How does a small helical protein get a grip on a surface that offers exposed backbone, several acidic side chains and a few patches of hydrocarbon? That is the problem posed by this site on a DUF3426 domain-containing protein from a Myxococcales bacterium, where a set of strands lies beside a glycine-rich loop. The structures here are computed, and every effect on binding comes from a calculation on the interface, with no experiment behind it.

Target: MRRCYARERLVDQFPVFGEDGFSKVGGLGPDAFRITLYRDAELASAAVDTTEIPGSPGEYRLGFTPDAAGIWEVEIAYVAGRQVYAEQYEVIEPVVVGSSRPPGQG

Starting minibinder, 77 residues: NREVEAIFREVVERKRAAGEDSDYDDEDIEFLARLIDEDPEVRDDYDFLRSRYRGLTPIQYGSFLLYFFARRGYPAR

The predicted pose of the binder on its target:
Amino acid sequence: MRRCYARERLVDQFPVFGEDGFSKVGGLGPDAFRITLYRDAELASAAVDTTEIPGSPGEYRLGFTPDAAGIWEVEIAYVAGRQVYAEQYEVIEPVVVGSSRPPGQG
Amino acid sequence: NREVEAIFREVVERKRAAGEDSDYDDEDIEFLARLIDEDPEVRDDYDFLRSRYRGLTPIQYGSFLLYFFARRGYPAR
């Protein structure tokens, strides 16, 4: 599970596969996706953006800013192909300058 | 995990038939299938993906797993 900081932009990446199962589907805009966020298994509200990665057709970047610590989950549905991408993030509070703690692993 | 290994092989075979390169050879596929059975961290990732990914054909599912594992640095990263 990736470790991320609250109130910092979180970015991740996902592919869309076509009907053949292995070819990636390029040219999709945000309307192709239905996006749901959860924090600690409760529906969360944050703007999630998607952008196709330049030079990588059929691969997309997602981004949002979690506003609180917790276990966040994103679910992205590609509505035309019925695929669902999902990922989890451990969001923690940023360390205050001068504090010491073990580094996170992600 | 013979079922997952067979799915991975079919993904690679279909990509080759379509003229695409694959990042994984036969040894990589065997190692990934073994990691799912033997490495608790890899098994946890597999179980999460299996529980969340819905509406996928077997080949789409295999392609997502291989993509996800490549990004996590499995097996030889």

Each trial makes replacements in the binder and is compared with the working design, the best one so far.

## Position 14

What happens when R14, a helix 1 residue resting against the target's loop residue F22, becomes asparagine? R14N is predicted to be strongly deleterious. The new side chain still touches F22, so the contacts explain little, though a short amide may cover an aromatic ring less well than arginine's long stem.

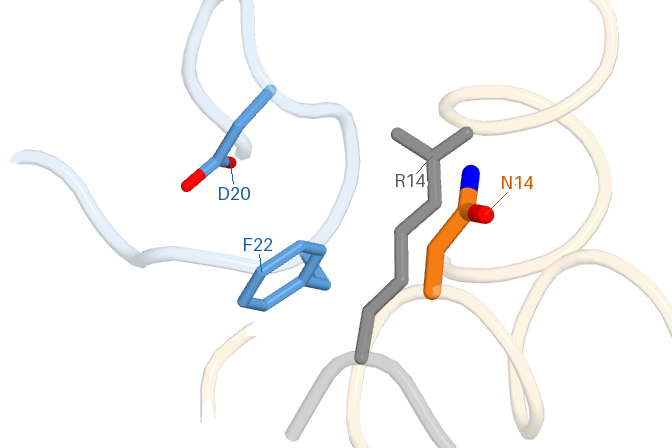
R14N beside target D20 and F22, with the old side chain gray, the new one orange and target residues blue. Each close-up shows one of several predicted models, with close polar atoms joined by dashes; the text goes by what most predictions agree on, which may be fewer bonds.

## Changing charges

How does the interface take R52E, R54K, L56F and R71E together? The three arginines form salt bridges with target E73, E75 and D12, respectively, while L56 lies against target Q83.

The modelled interaction gets much weaker. F56 touches target Q83 and V84, but K54 has no steady partner, and E52 and E71 sit near target E73 and E59. Trading attraction for repulsion is a likely cause, though the effects can't be separated.

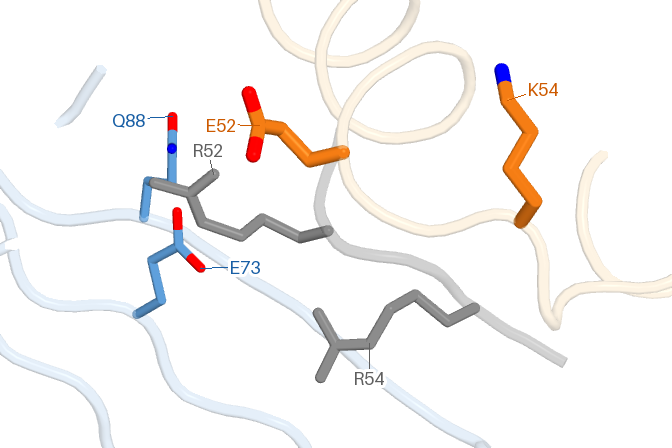
R52E and R54K with target E73 and Q88, the old binder laid onto the new pose.

## Shuffling polar side chains

What do R14H, K15R, R54Q and Q60R do as a group? R14 and K15 both lean on target F22, and R54 pairs with target E75. Q60, in helix 4, hydrogen-bonds to the backbone of target G18 and rests on G21.

The combination is expected to reduce affinity sharply. H14 and R15 stay on F22, and R60 bonds to the target backbone at G18 and G81. Q54 loses the salt bridge, making it one suspect among several.

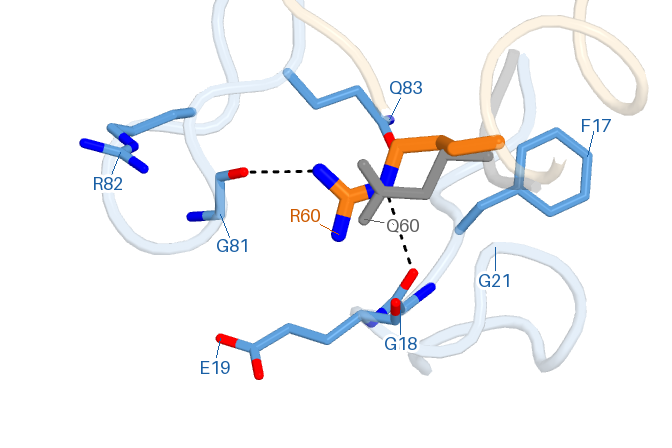
Q60R with target residues including G18, G21, G81 and Q83.

## Facing the target's loop

Can the binder accommodate K15R, E20W, I59Q and S63P? K15 and E20 touch target F22, and I59 touches target G21. S63 lies against target F17 and hydrogen-bonds to the G21 backbone.

These replacements are predicted to destabilize the complex greatly. R15 gains a bond to G21 and W20 meets F22, but Q59 only grazes the target, and Q60 loses its bond to G18. Proline lacks serine's hydroxyl and may also distort helix 4.

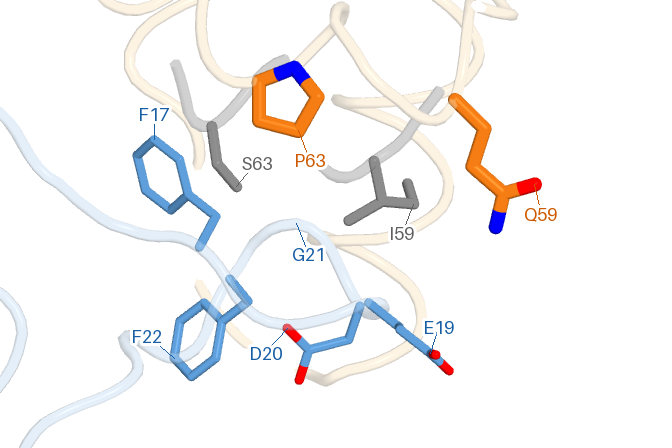
S63P and I59Q with target F17, G21, F22 and their neighbours.

## Position 63

What does S63G alone do to the spot where serine meets target F17 and G21? The modelled interaction gets weaker. Glycine hardly reaches either residue, and the hydrogen bond to G21 disappears, as it did with proline. A small hydroxyl seems well suited to this exposed backbone.

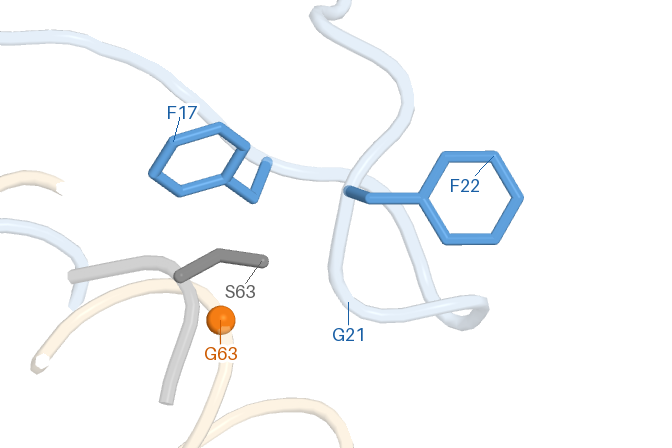
S63G with target F17, G21 and F22.

## Position 67

Could lysine stand in for Y67? This helix 4 tyrosine lies against target F14, P15 and E59, and hydrogen-bonds to Q13 and E59.

Y67K is expected to cause a large drop in affinity. The calculation no longer finds a dependable pose, so new contacts can't be described. Lysine might in principle pair with E59, but it probably cannot substitute for a broad, flat ring.

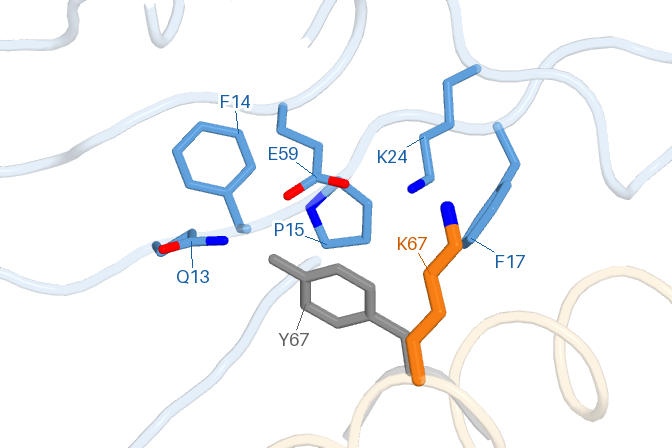
Y67K, laid onto the earlier design's pose, with target residues including Q13, F14, P15 and E59.

## Position 68

What about F68R, at a helix 4 position that just brushes target E87? The replacement is predicted to be beneficial, and it joins the working design. Arginine forms a salt bridge with E87, probably a better use of an acidic neighbour than a glancing contact from phenylalanine.

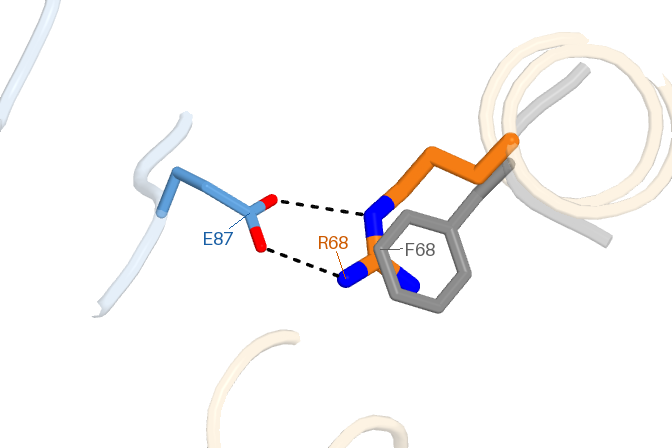
F68R with target E87.

## Position 49

How does L49R fare in helix 3, where leucine only skims target A86 and E87? The modelled interaction gets stronger, and R49 is carried forward.

The new arginine pairs with E87, which binder R72 gives up. Binder R68 also reaches target D12, while binder D44 and D45 hydrogen-bond to target Q88 and M1. The gain may come from this wider rearrangement as well as the new bridge.

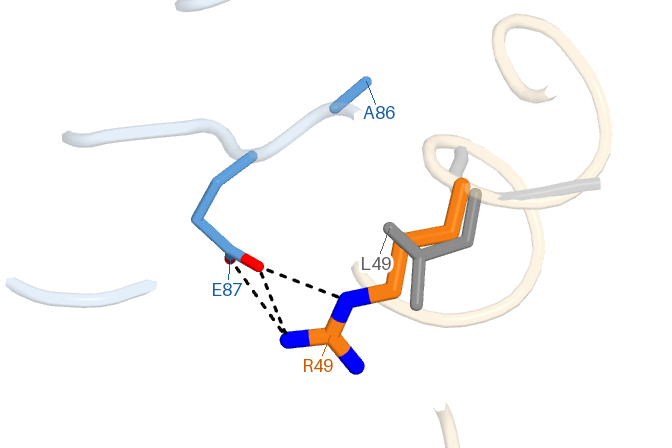
L49R with target A86 and E87.

## Threonine at 60

Can Q60T preserve glutamine's hold on the target backbone at G18 and G21? It is predicted to destabilize the complex substantially. Threonine makes only faint contact with the loop, and the bond to G18 is gone, as are those from binder D44 and D45. Although polar, it seems too short for the job.

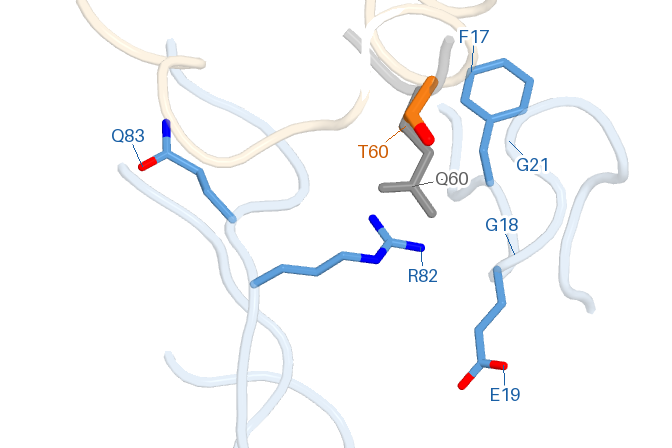
Q60T with target residues including F17, G18 and G21.

## Reworking helix 4 and the F22 contacts

What comes of combining R14K, E20I, F64N and Y67W? R14 and E20 touch target F22, and F64 lies against target P15, F17 and Y85. Y67 covers the target's F14 and P15 and bonds to Q13 and E59.

The set is expected to enhance affinity, and all four replacements enter the working design. K14 and I20 remain on F22, and N64 keeps contact with F17 and Y85. W67 spans Q13, F14 and P15 and still hydrogen-bonds to E59. Unlike lysine, tryptophan retains a flat ring, and isoleucine plausibly suits F22 better than an acid does. No single replacement can take the credit.

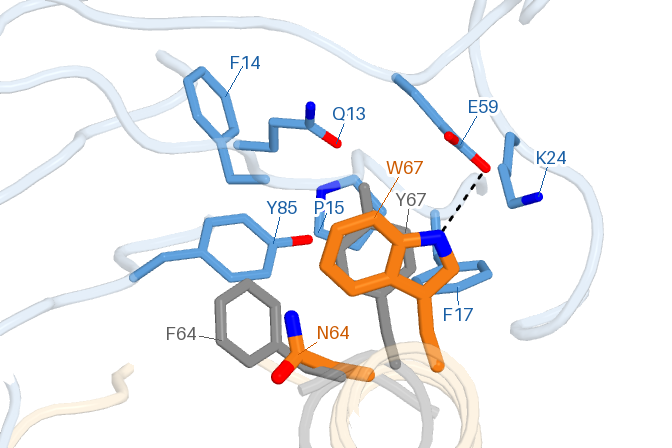
Y67W and F64N with target residues including F14, P15, F17, E59 and Y85.

## Position 52

What does R52Y do where helix 3 pairs with target E73 and touches A86? The modelled interaction weakens. Tyrosine lies against target E75 and A86 but cannot form the salt bridge. Glutamate lost that bridge too, and both results suggest a preference for positive charge here.

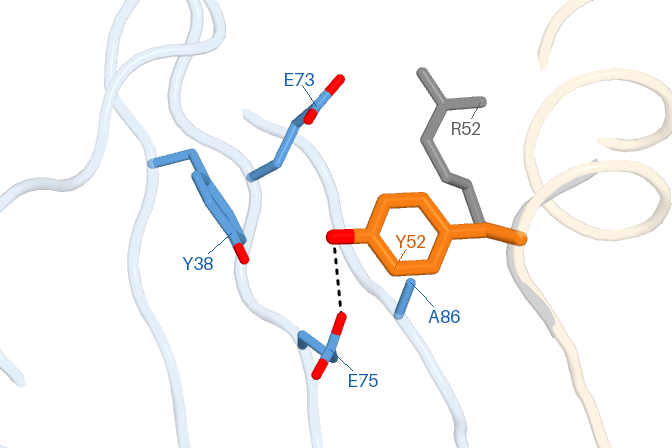
R52Y with target Y38, E73, E75 and A86.

## Position 55

Is there a place for G55W in the binder loop, where glycine passes lightly by target R82 and Q83? The replacement is predicted to be highly deleterious.

Tryptophan only grazes target R82 and V84. Next door, binder R54 loses the backbone hydrogen bond it now makes with V84, and L56 leaves target Y85. The loop may need glycine's small size or flexibility.

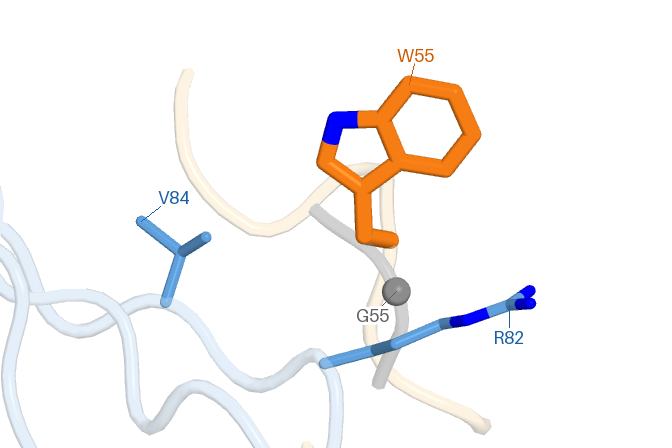
G55W with target R82 and V84.

## Alanine at 60

What follows when Q60A trims the side chain that bonds to target G18 down to a methyl group? Affinity is expected to fall steeply. Alanine scarcely touches target F17 and G21 and has no donor for G18. Binder R54 also lets go of target V84, so the disturbance appears to spread.

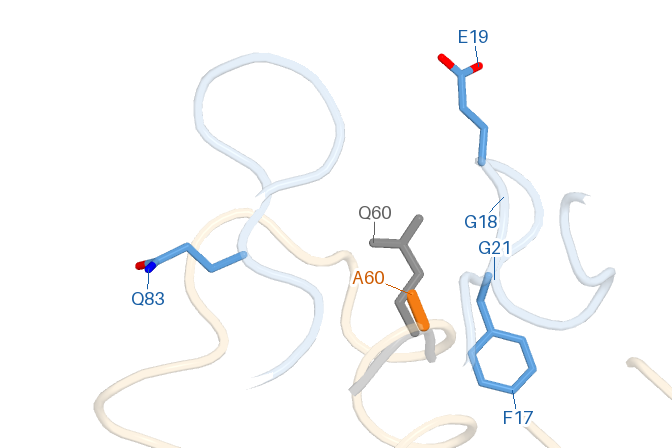
Q60A with target residues including F17, G18 and G21.

## Position 15

Would K15F suit a helix 1 position that already lies against target F22? The modelled interaction becomes far weaker. The two rings do touch, so the local contact offers no explanation. Binder R54 and L56 lose their contacts with target V84 and Q83, which may reflect a less favorable seating overall.

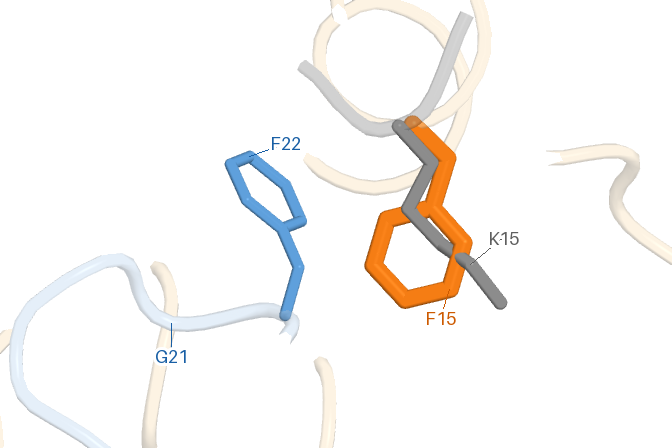
K15F with target G21 and F22.

## Lysine at 60

Can Q60K, which offers a long side chain with a charged donor, take over glutamine's bond to target G18? It is predicted to be severely destabilizing. Lysine makes only marginal contact with the loop, the pose shifts, and binder Y53 and R54 leave target A86 and V84. Length and a donor are apparently not enough.

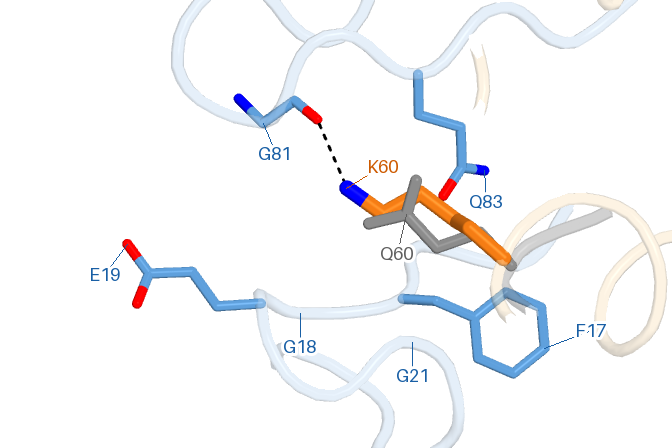
Q60K with target residues including F17, G18, G21 and Q83.

## Position 48

How does the design respond to F48N in helix 3, where the ring spreads across target E73, A86, E87 and Q88? A large loss of affinity is predicted. Asparagine is left just brushing Q88, and the binder loop's backbone bond moves from target V84 to Q83. The ring probably supplies a broad contact that helps position the binder on the strands.

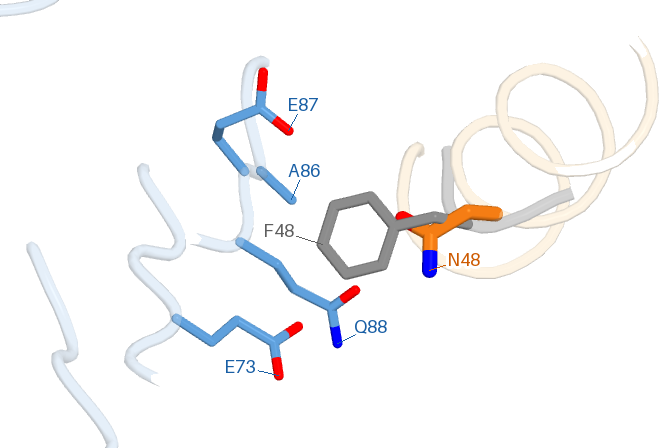
F48N with target E73, A86, E87 and Q88.

## Swapping polar groups

What is the effect of E41A, R49L, R54H and Q60F together? E41 is barely in contact with target M1, while R49 pairs with target E87 and bonds to the A86 backbone. R54 holds target E75 and V84, and Q60 bonds to target G18.

The modelled interaction gets much weaker. A41 and H54 have no steady partners, and L49 only skims A86. F60 lies against target F17, G21 and V84, but this nonpolar contact seems unable to offset the lost salt bridges and hydrogen bonds.

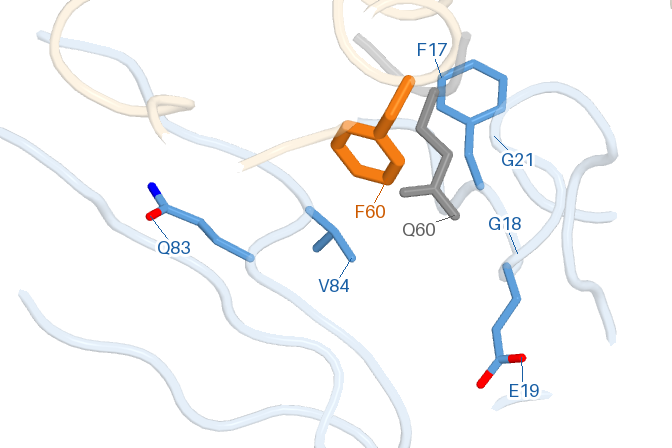
Q60F with target residues including F17, G18, G21 and V84.

## What the target wants

The best design carries R14K, E20I, L49R, F64N, Y67W and F68R, and is predicted to bind far more strongly than the starting one.

Final sequence: NREVEAIFREVVEKKRAAGIDSDYDDEDIEFLARLIDEDPEVRDDYDFRRSRYRGLTPIQYGSNLLWRFARRGYPAR

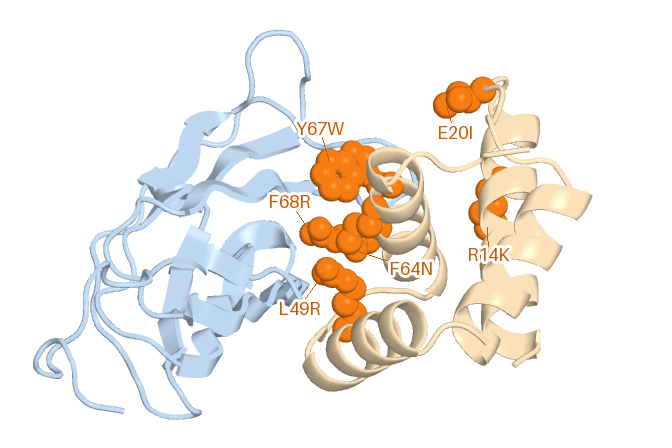
The final complex, with the target pale blue, the binder pale orange and side chains that differ from the start as orange spheres.

Along the target's acidic strands, the predictions favor arginine: binder R49 and R68 for E87, R52 for E73 and, less certainly because it was never changed alone, R54 for E75. They also favor broad rings at binder position 48, over target A86 to Q88, and at 67, over target F14 and P15, where a donor can also reach E59.

At the target's loop, the models prefer neutral donors that fit the exposed backbone, with binder Q60 for G18 and S63 for G21. Binder K14, K15, A18 and I20 gather around target F22, presumably using the hydrocarbon parts of their side chains.

The calculations argue against acids facing the target's glutamates, bulk at binder position 55, asparagine at 14, phenylalanine at 15 and giving up the rings at 48 or 67. They also favor leaving Q60 alone, since every variant that replaces it is predicted to bind much more weakly.